# Binder replacements at the interface with an IrrE N-terminal-like domain

The target was an IrrE N-terminal-like domain-containing protein from Acetobacteraceae.

Target sequence: MPDPILTPDEVLSRYWERGKLPIDLKVIAKKAGIKLEEKNRDALGDVSGWYRPASNGQPATIEVNVSEPANRIRFTLAHELGHHFLGHEASPRDTTKQFNIYNWDPIEVAANKYAAQLLMPASYVRAAVINRSMTSLNALAKAFGVSTVAMKIRLQELGYIS

Starting minibinder sequence: MREIDELPVKAYREEDGEEVPIYGWVRYNPETGEYEFEEWEPEEIDDGIDTSFQMALALLGVGEMSEEQRRELQRQIDAAVERYLRR

Predicted complex (target, then binder):
């Protein structure tokens, strides 16, 4: 797999205020020079978002379906930023599909991992758990703006819980 | 390779002729050598649950597994869910 254009930590260092939670992906997209187009269901139907790399004098563009729930919109923005910073080609995102573990597209999985790392950055999680003594899963999930399921798995991956 | 001790799972139960989604944890039990399914309480399910699964599975390293490894994990998940539904 090719190296990313920028890692999640580098994105946050360059385009986000140190330590501020929750991460606001719209701010990051705008500071990175990515055109953000907020569209509704009339324009996108059931598509949650779409990433197009820079081409022909056009900046890189993210479209997001703002008819969806707020938490899904946050994930979609992080996912499309993942495509951008991983250097992926244009691809629409359809979140209505059922997950099937052995049918996952590796390109989409990479963008999902990147999204998780942008939303729950390792250094920010460390600061919350170690420096601020936040041990409640619900409090952490709320602070990072993610579900307790996602937060639990991130904490396990980072070694803070078993 | 058994590196995943627990993962979130969406499965289906038949109710009144319709398939109804159920959600829970699949956890490896080292005493039996098998995965076991624990269904979540309804309060644990929210509007963003599908994105939570997508993030969680990506963090667990699904993208680094071979297709054969993913198929085998899926078989073990399916078996755990089937055992649970037969209780």

All structures and binding outcomes here were predicted computationally, not measured.

## The binder's helices and loops

Given Leu60Tyr and Leu73Ile, binding was predicted to be diminished relative to the starting design. Leu60, in the binder's first helix, had packed on target Ile153, and Leu73, in the second, on target Ile101. Neither new side chain held a steady contact, suggesting a poorer fit, although their effects could not be separated.

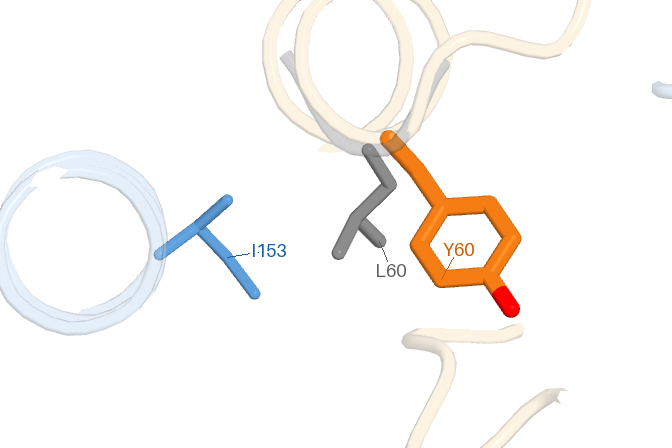
Leu60Tyr beside target Ile153, with the old side chain gray, the new one orange and target residues blue. Only one of the repeated predictions is pictured each time, with dashes for its possible hydrogen bonds; the text goes by what most predictions agree on, which may be fewer bonds.

Of the starting design and the Met55Tyr mutant, the better predicted binder was the starting design. In the first helix, Met55 lay against target Phe75, Ala116 and Leu119. Tyrosine traded Leu119 for target Asn112, Met120 and Ala150, while binder Gln54 lost target Phe75. Flexible methionine probably suited this largely nonpolar site better than a rigid ring with a hydroxyl.

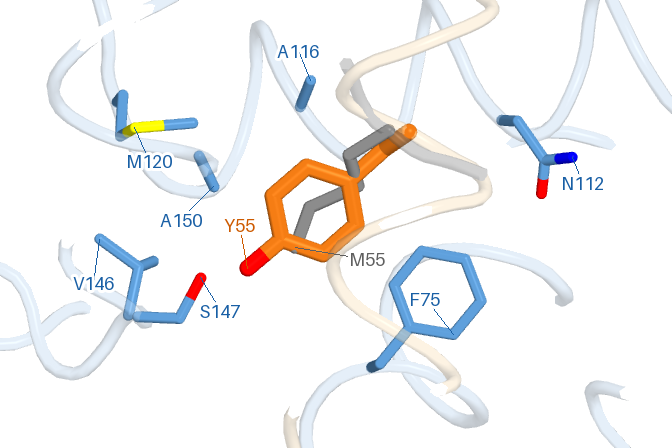
Met55Tyr with target residues including Phe75, Asn112, Ala116, Met120 and Ala150.

Relative to the starting design, the loop replacements Trp40Met and Gly63Asp made the modelled interaction stronger, and this mutant became the working design. Met40 kept tryptophan's contact with target Val149. Gly63 had only grazed target Val109, whereas aspartate packed on target Val109 and Trp104 and formed a salt bridge with target Lys113. That charge pairing was a plausible benefit, but neither replacement was tested alone.

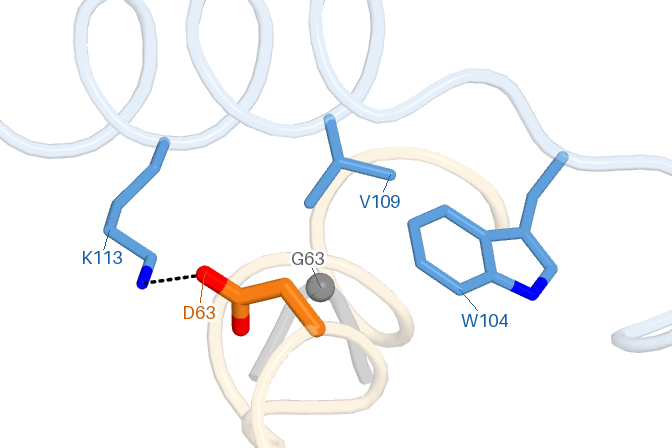
Gly63Asp with target Trp104, Val109 and Lys113.

## The strands and the first helix

With Trp25Phe, expected binding fell below that of the working design. From the binder's second strand, Trp25 covered target Val149, Lys152 and Ile153; the smaller ring only brushed Val149. In the first strand, binder Pro8 lost its packing and Glu6 its hydrogen bond to target Gln156, so tryptophan may also have helped seat its neighbors.

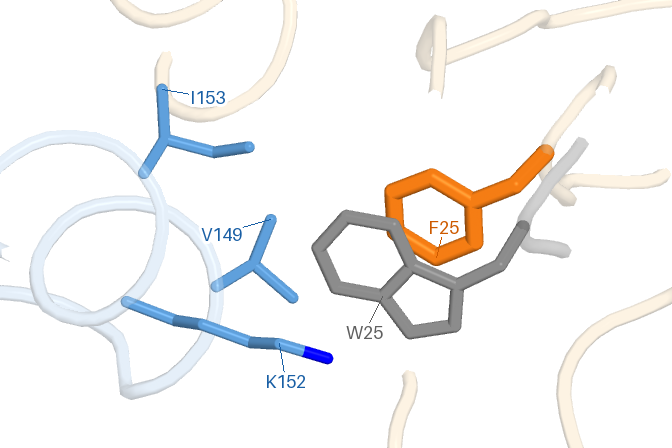
Trp25Phe with target Val149, Lys152 and Ile153.

Between the working design and the Asp50Gly/Leu59Ala mutant, the prediction favored the working design by a wide margin. Both positions lay in the first helix. Glycine removed Asp50's salt bridge with target Arg72 and may have loosened the helix. Leu59 had rested among target Ala116, Ile153, Arg154 and Glu157, while alanine scarcely reached Ile153 and Glu157, probably leaving a gap. Either loss could have contributed.

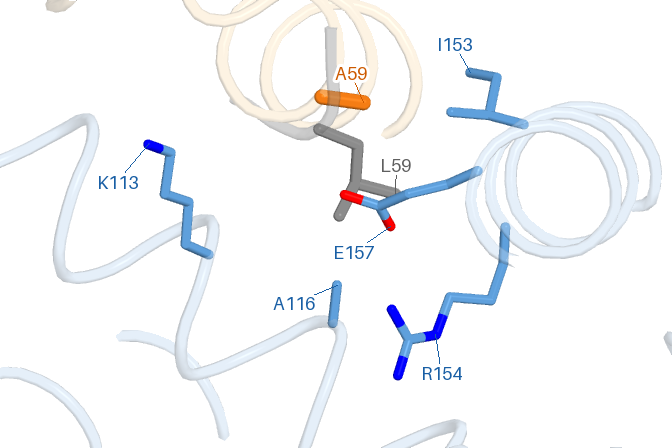
Leu59Ala with target Lys113, Ala116, Ile153, Arg154 and Glu157.

Ala58His made the predicted interaction weaker than in the working design. This first-helix alanine sat against target Val109, Asn112 and Lys113. Histidine added a hydrogen bond to Asn112 but gave up Lys113, and binder Leu59 lost target Arg154. The site appeared to have little room for a larger side chain.

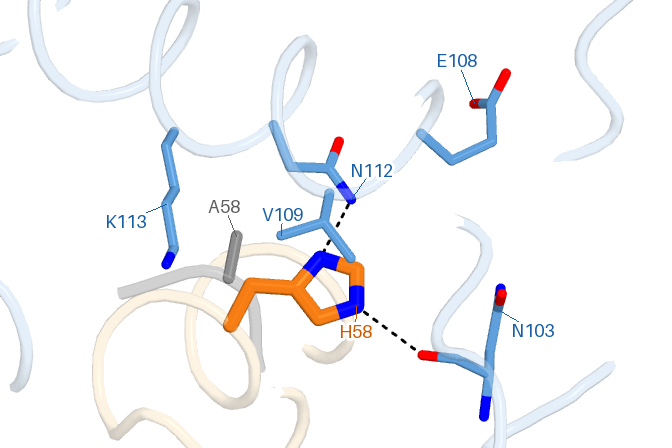
Ala58His with target residues including Val109, Asn112 and Lys113.

Given Lys10Glu, the model expected essentially unaltered binding, and the working design was retained. Lys10, in the first strand, made only glancing contact with target Gln98, and glutamate had no steady partner. The charge reversal probably mattered little at this peripheral position.

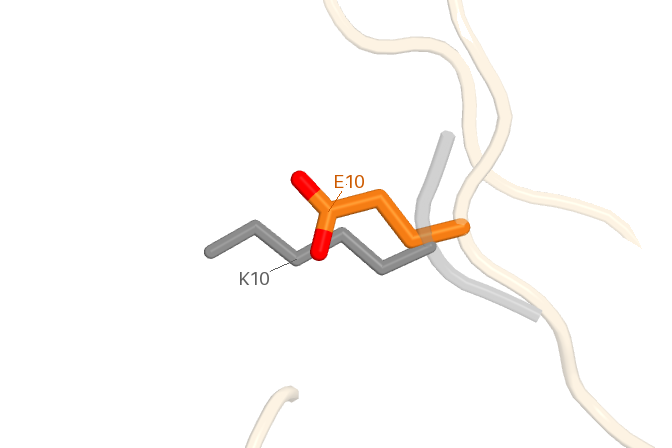
Lys10Glu, with no target residue near enough to be drawn.

Of the working design and the Trp25Tyr/Ala58Thr mutant, the better predicted binder was the working design. Like phenylalanine, tyrosine fell short of Trp25's coverage, just skimming target Val149 and Lys152. Thr58 hydrogen-bonded to target Asn112 but lost alanine's contact with target Val109. The result fitted the earlier findings at both positions without showing which mattered more.

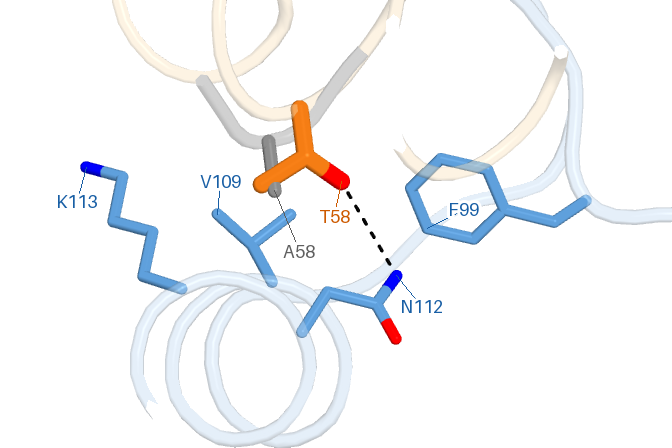
Ala58Thr with target Phe99, Val109, Asn112 and Lys113.

Relative to the working design, Trp25Phe with Phe53Tyr weakened the computed interaction. Phe25 packed on target Val149 but again missed target Lys152 and Ile153. In the first helix, Phe53 had lightly touched target Phe99, whereas tyrosine lay on Val149. This new contact evidently did not offset the loss of tryptophan, and binder Glu6 and Pro8 again lost contacts.

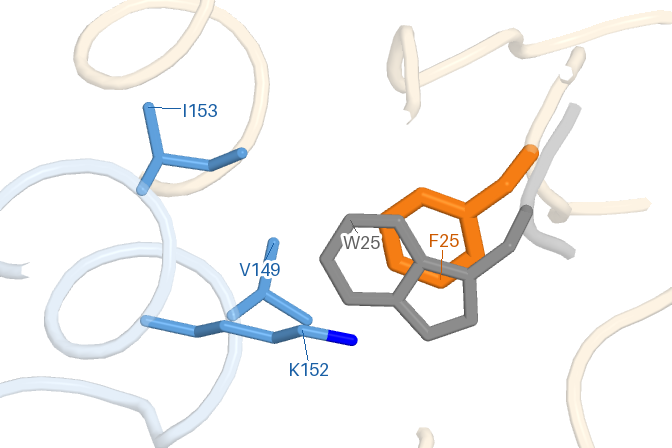
Trp25Phe with target Val149, Lys152 and Ile153.

## The first helix and its flanking loops

Given Asp50Ser and Thr51Met, predicted binding was about the same, so the working design stood. Near the start of the first helix, serine gave up Asp50's salt bridge with target Arg72. Met51 kept threonine's packing on target Arg72 and Phe75 and extended to target Thr95. The changes may have offset each other, or both may have been minor.

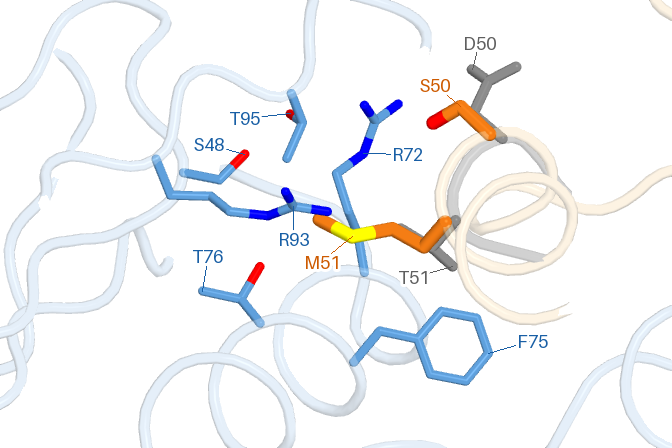
Thr51Met and Asp50Ser with target residues including Arg72, Phe75 and Thr95.

Between the working design and the Leu57Trp mutant, the better predicted binder was the mutant, which became the working design. Midway along the first helix, Leu57 had packed on target Phe99 and Ile101; tryptophan lay against target Ile101 and Trp104. Its broad ring probably covered this hydrophobic loop more fully. Binder Met55 and Leu60 also regained earlier contacts with target Leu119 and Ile153, respectively, although binder Asp63 lost Trp104.

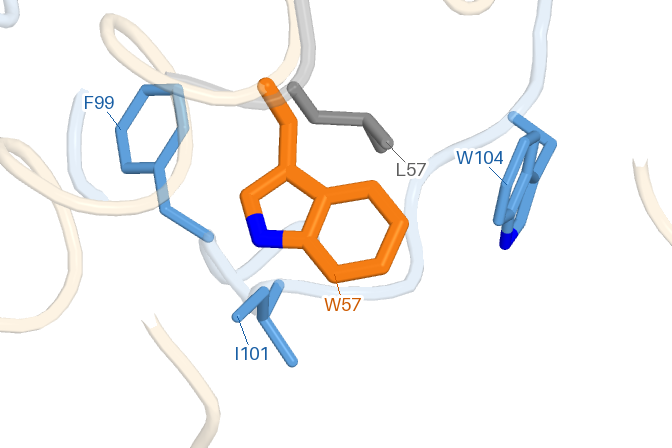
Leu57Trp with target Phe99, Ile101 and Trp104.

The loop replacements Asp47Leu and Asp63Met made the modelled interaction weaker than in the working design. Leu47 kept aspartate's packing on target Pro69 and added a backbone hydrogen bond to target Arg72. Met63 packed on target Val109, as Asp63 had. These contacts did not explain the decline, though losing two negative charges near target Arg72 and Lys113 may have contributed.

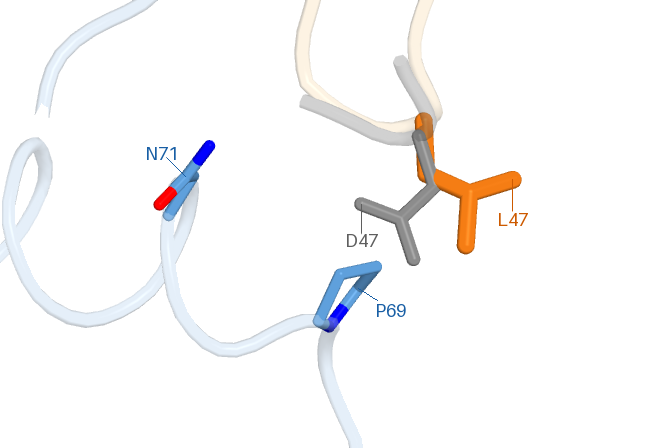
Asp47Leu with target Pro69 and Asn71.

With Ile22Val and Asp47Gly, expected binding was poorer than for the working design. Position 22, in the second strand, had no steady target contact before or after. Gly47 only grazed target Pro69 and Arg72, where aspartate had packed on Pro69. Both mutants lacking Asp47 thus fared worse, but each carried a second replacement, and Val22 might have acted through the binder's own fold.

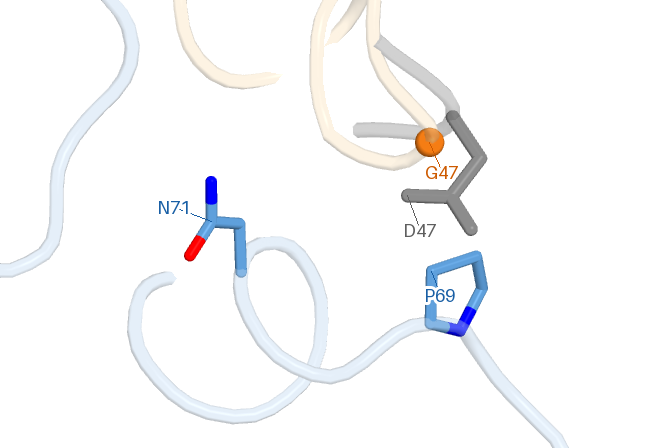
Asp47Gly with target Pro69 and Asn71.

Of the working design and the Thr51Asp/Phe53Leu mutant, the prediction favored the mutant, which was carried forward as the working design. In the first helix, Thr51 had packed on target Phe75. Aspartate kept that contact and formed salt bridges with target Arg72 and Arg93, while binder Asp50 also paired with Arg72. Leu53 rested on target Phe99, whereas Phe53 had by then lain on target Ile101 and Val149. Charge complementarity was an attractive explanation, but neither replacement was isolated.

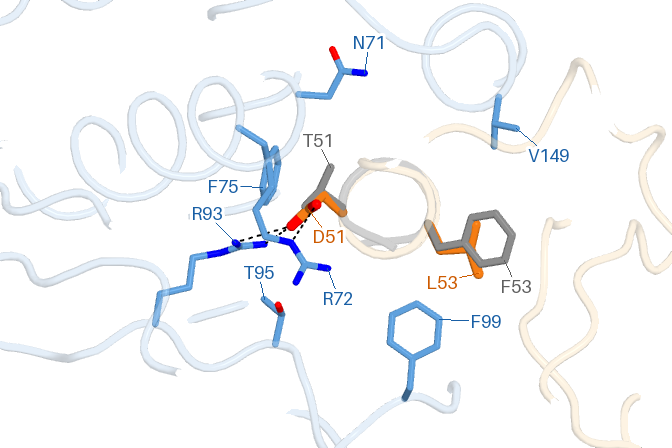
Thr51Asp and Phe53Leu with target residues including Arg72, Phe75, Arg93, Phe99 and Val149.

## The first helix along its target-facing side

Relative to the working design, Ala56Met weakened the predicted interaction. Both residues packed on target Ile153, but with methionine, binder Pro8 lost target Val149 and Ile153, and binder Glu6 no longer packed on target Gln156. The longer side chain may have pushed the first strand away.

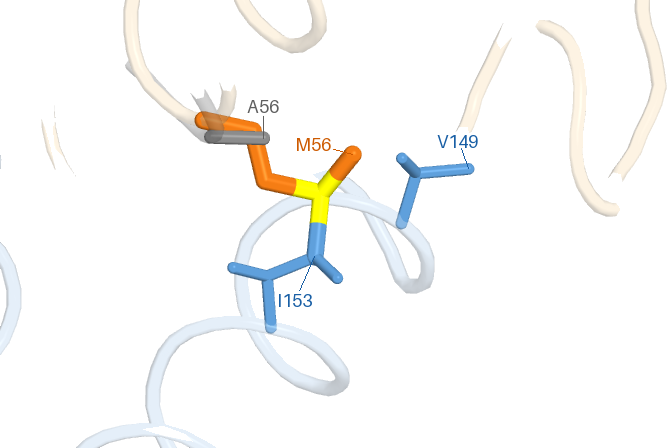
Ala56Met with target Val149 and Ile153.

Given Ile49Val, computed binding was diminished relative to the working design. Ile49 packed on target Val149, which valine, a carbon shorter, did not steadily reach. Binder Asp50 also lost its salt bridge with target Arg72, suggesting that isoleucine helped anchor the start of the helix.

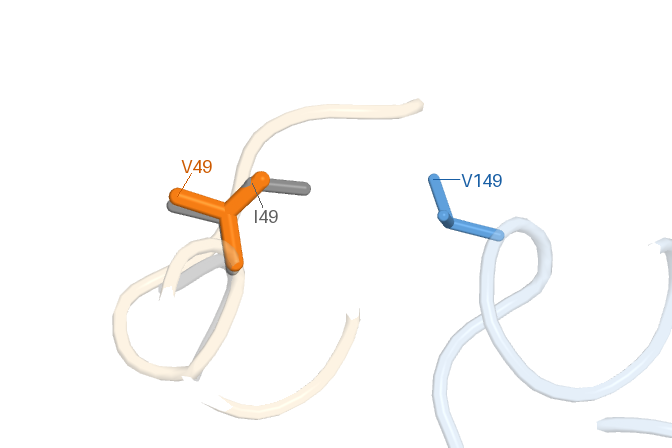
Ile49Val beside target Val149.

Between the working design and the Asp50Phe mutant, the better predicted binder was the working design. Phenylalanine kept Asp50's packing on target Phe99 and added target Thr95, but could not form the salt bridge with target Arg72. Binder Gln54 also lost Phe99. Since serine had been tolerated alongside Met51, the ring's bulk may have mattered as well as the missing charge.

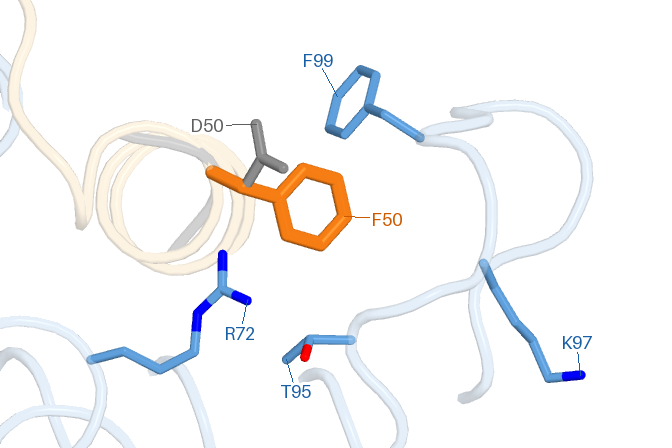
Asp50Phe with target Arg72, Thr95, Lys97 and Phe99.

## The interface as a whole

The best design overall carried Trp40Met, Thr51Asp, Phe53Leu, Leu57Trp and Gly63Asp. It was predicted to bind far better than the starting design, with a confidently modelled interface.

Final sequence: MREIDELPVKAYREEDGEEVPIYGWVRYNPETGEYEFEEMEPEEIDDGIDDSLQMAWALLGVDEMSEEQRRELQRQIDAAVERYLRR

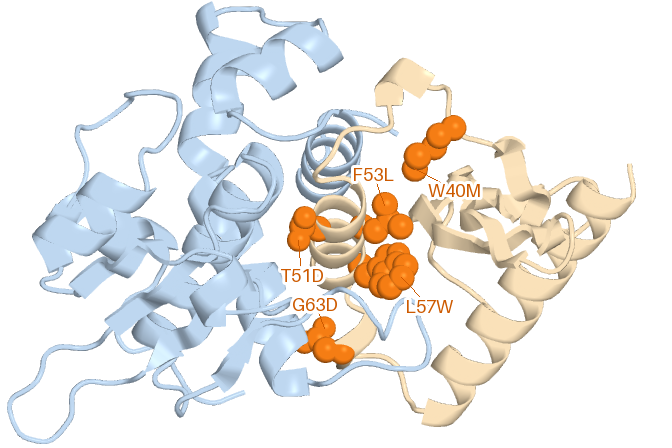
The final complex, with the target pale blue, the binder pale orange and side chains that differed from the start as orange spheres.

The predictions favored a closely fitted hydrophobic face on the binder's first helix: Ile49 against target Val149, flexible Met55 among target Phe75, Ala116 and Leu119, and Leu59 and Leu60 against target Ile153. They favored tryptophan both at binder position 25, over target Val149, Lys152 and Ile153, and at 57, against the target loop around Ile101. Acidic side chains appeared to suit the flanks, with binder Asp50 and Asp51 facing target Arg72, Asp51 also reaching target Arg93, and Asp63 facing target Lys113. Evidence for these charges, as for Asp47 and the leucines, came mostly from paired replacements.

The predictions argued against enlarging binder Ala56 or Ala58, shrinking Trp25 or Ile49, and placing aromatic rings at 50 or 55. An added hydrogen bond or contact did not appear to compensate for disturbed packing nearby.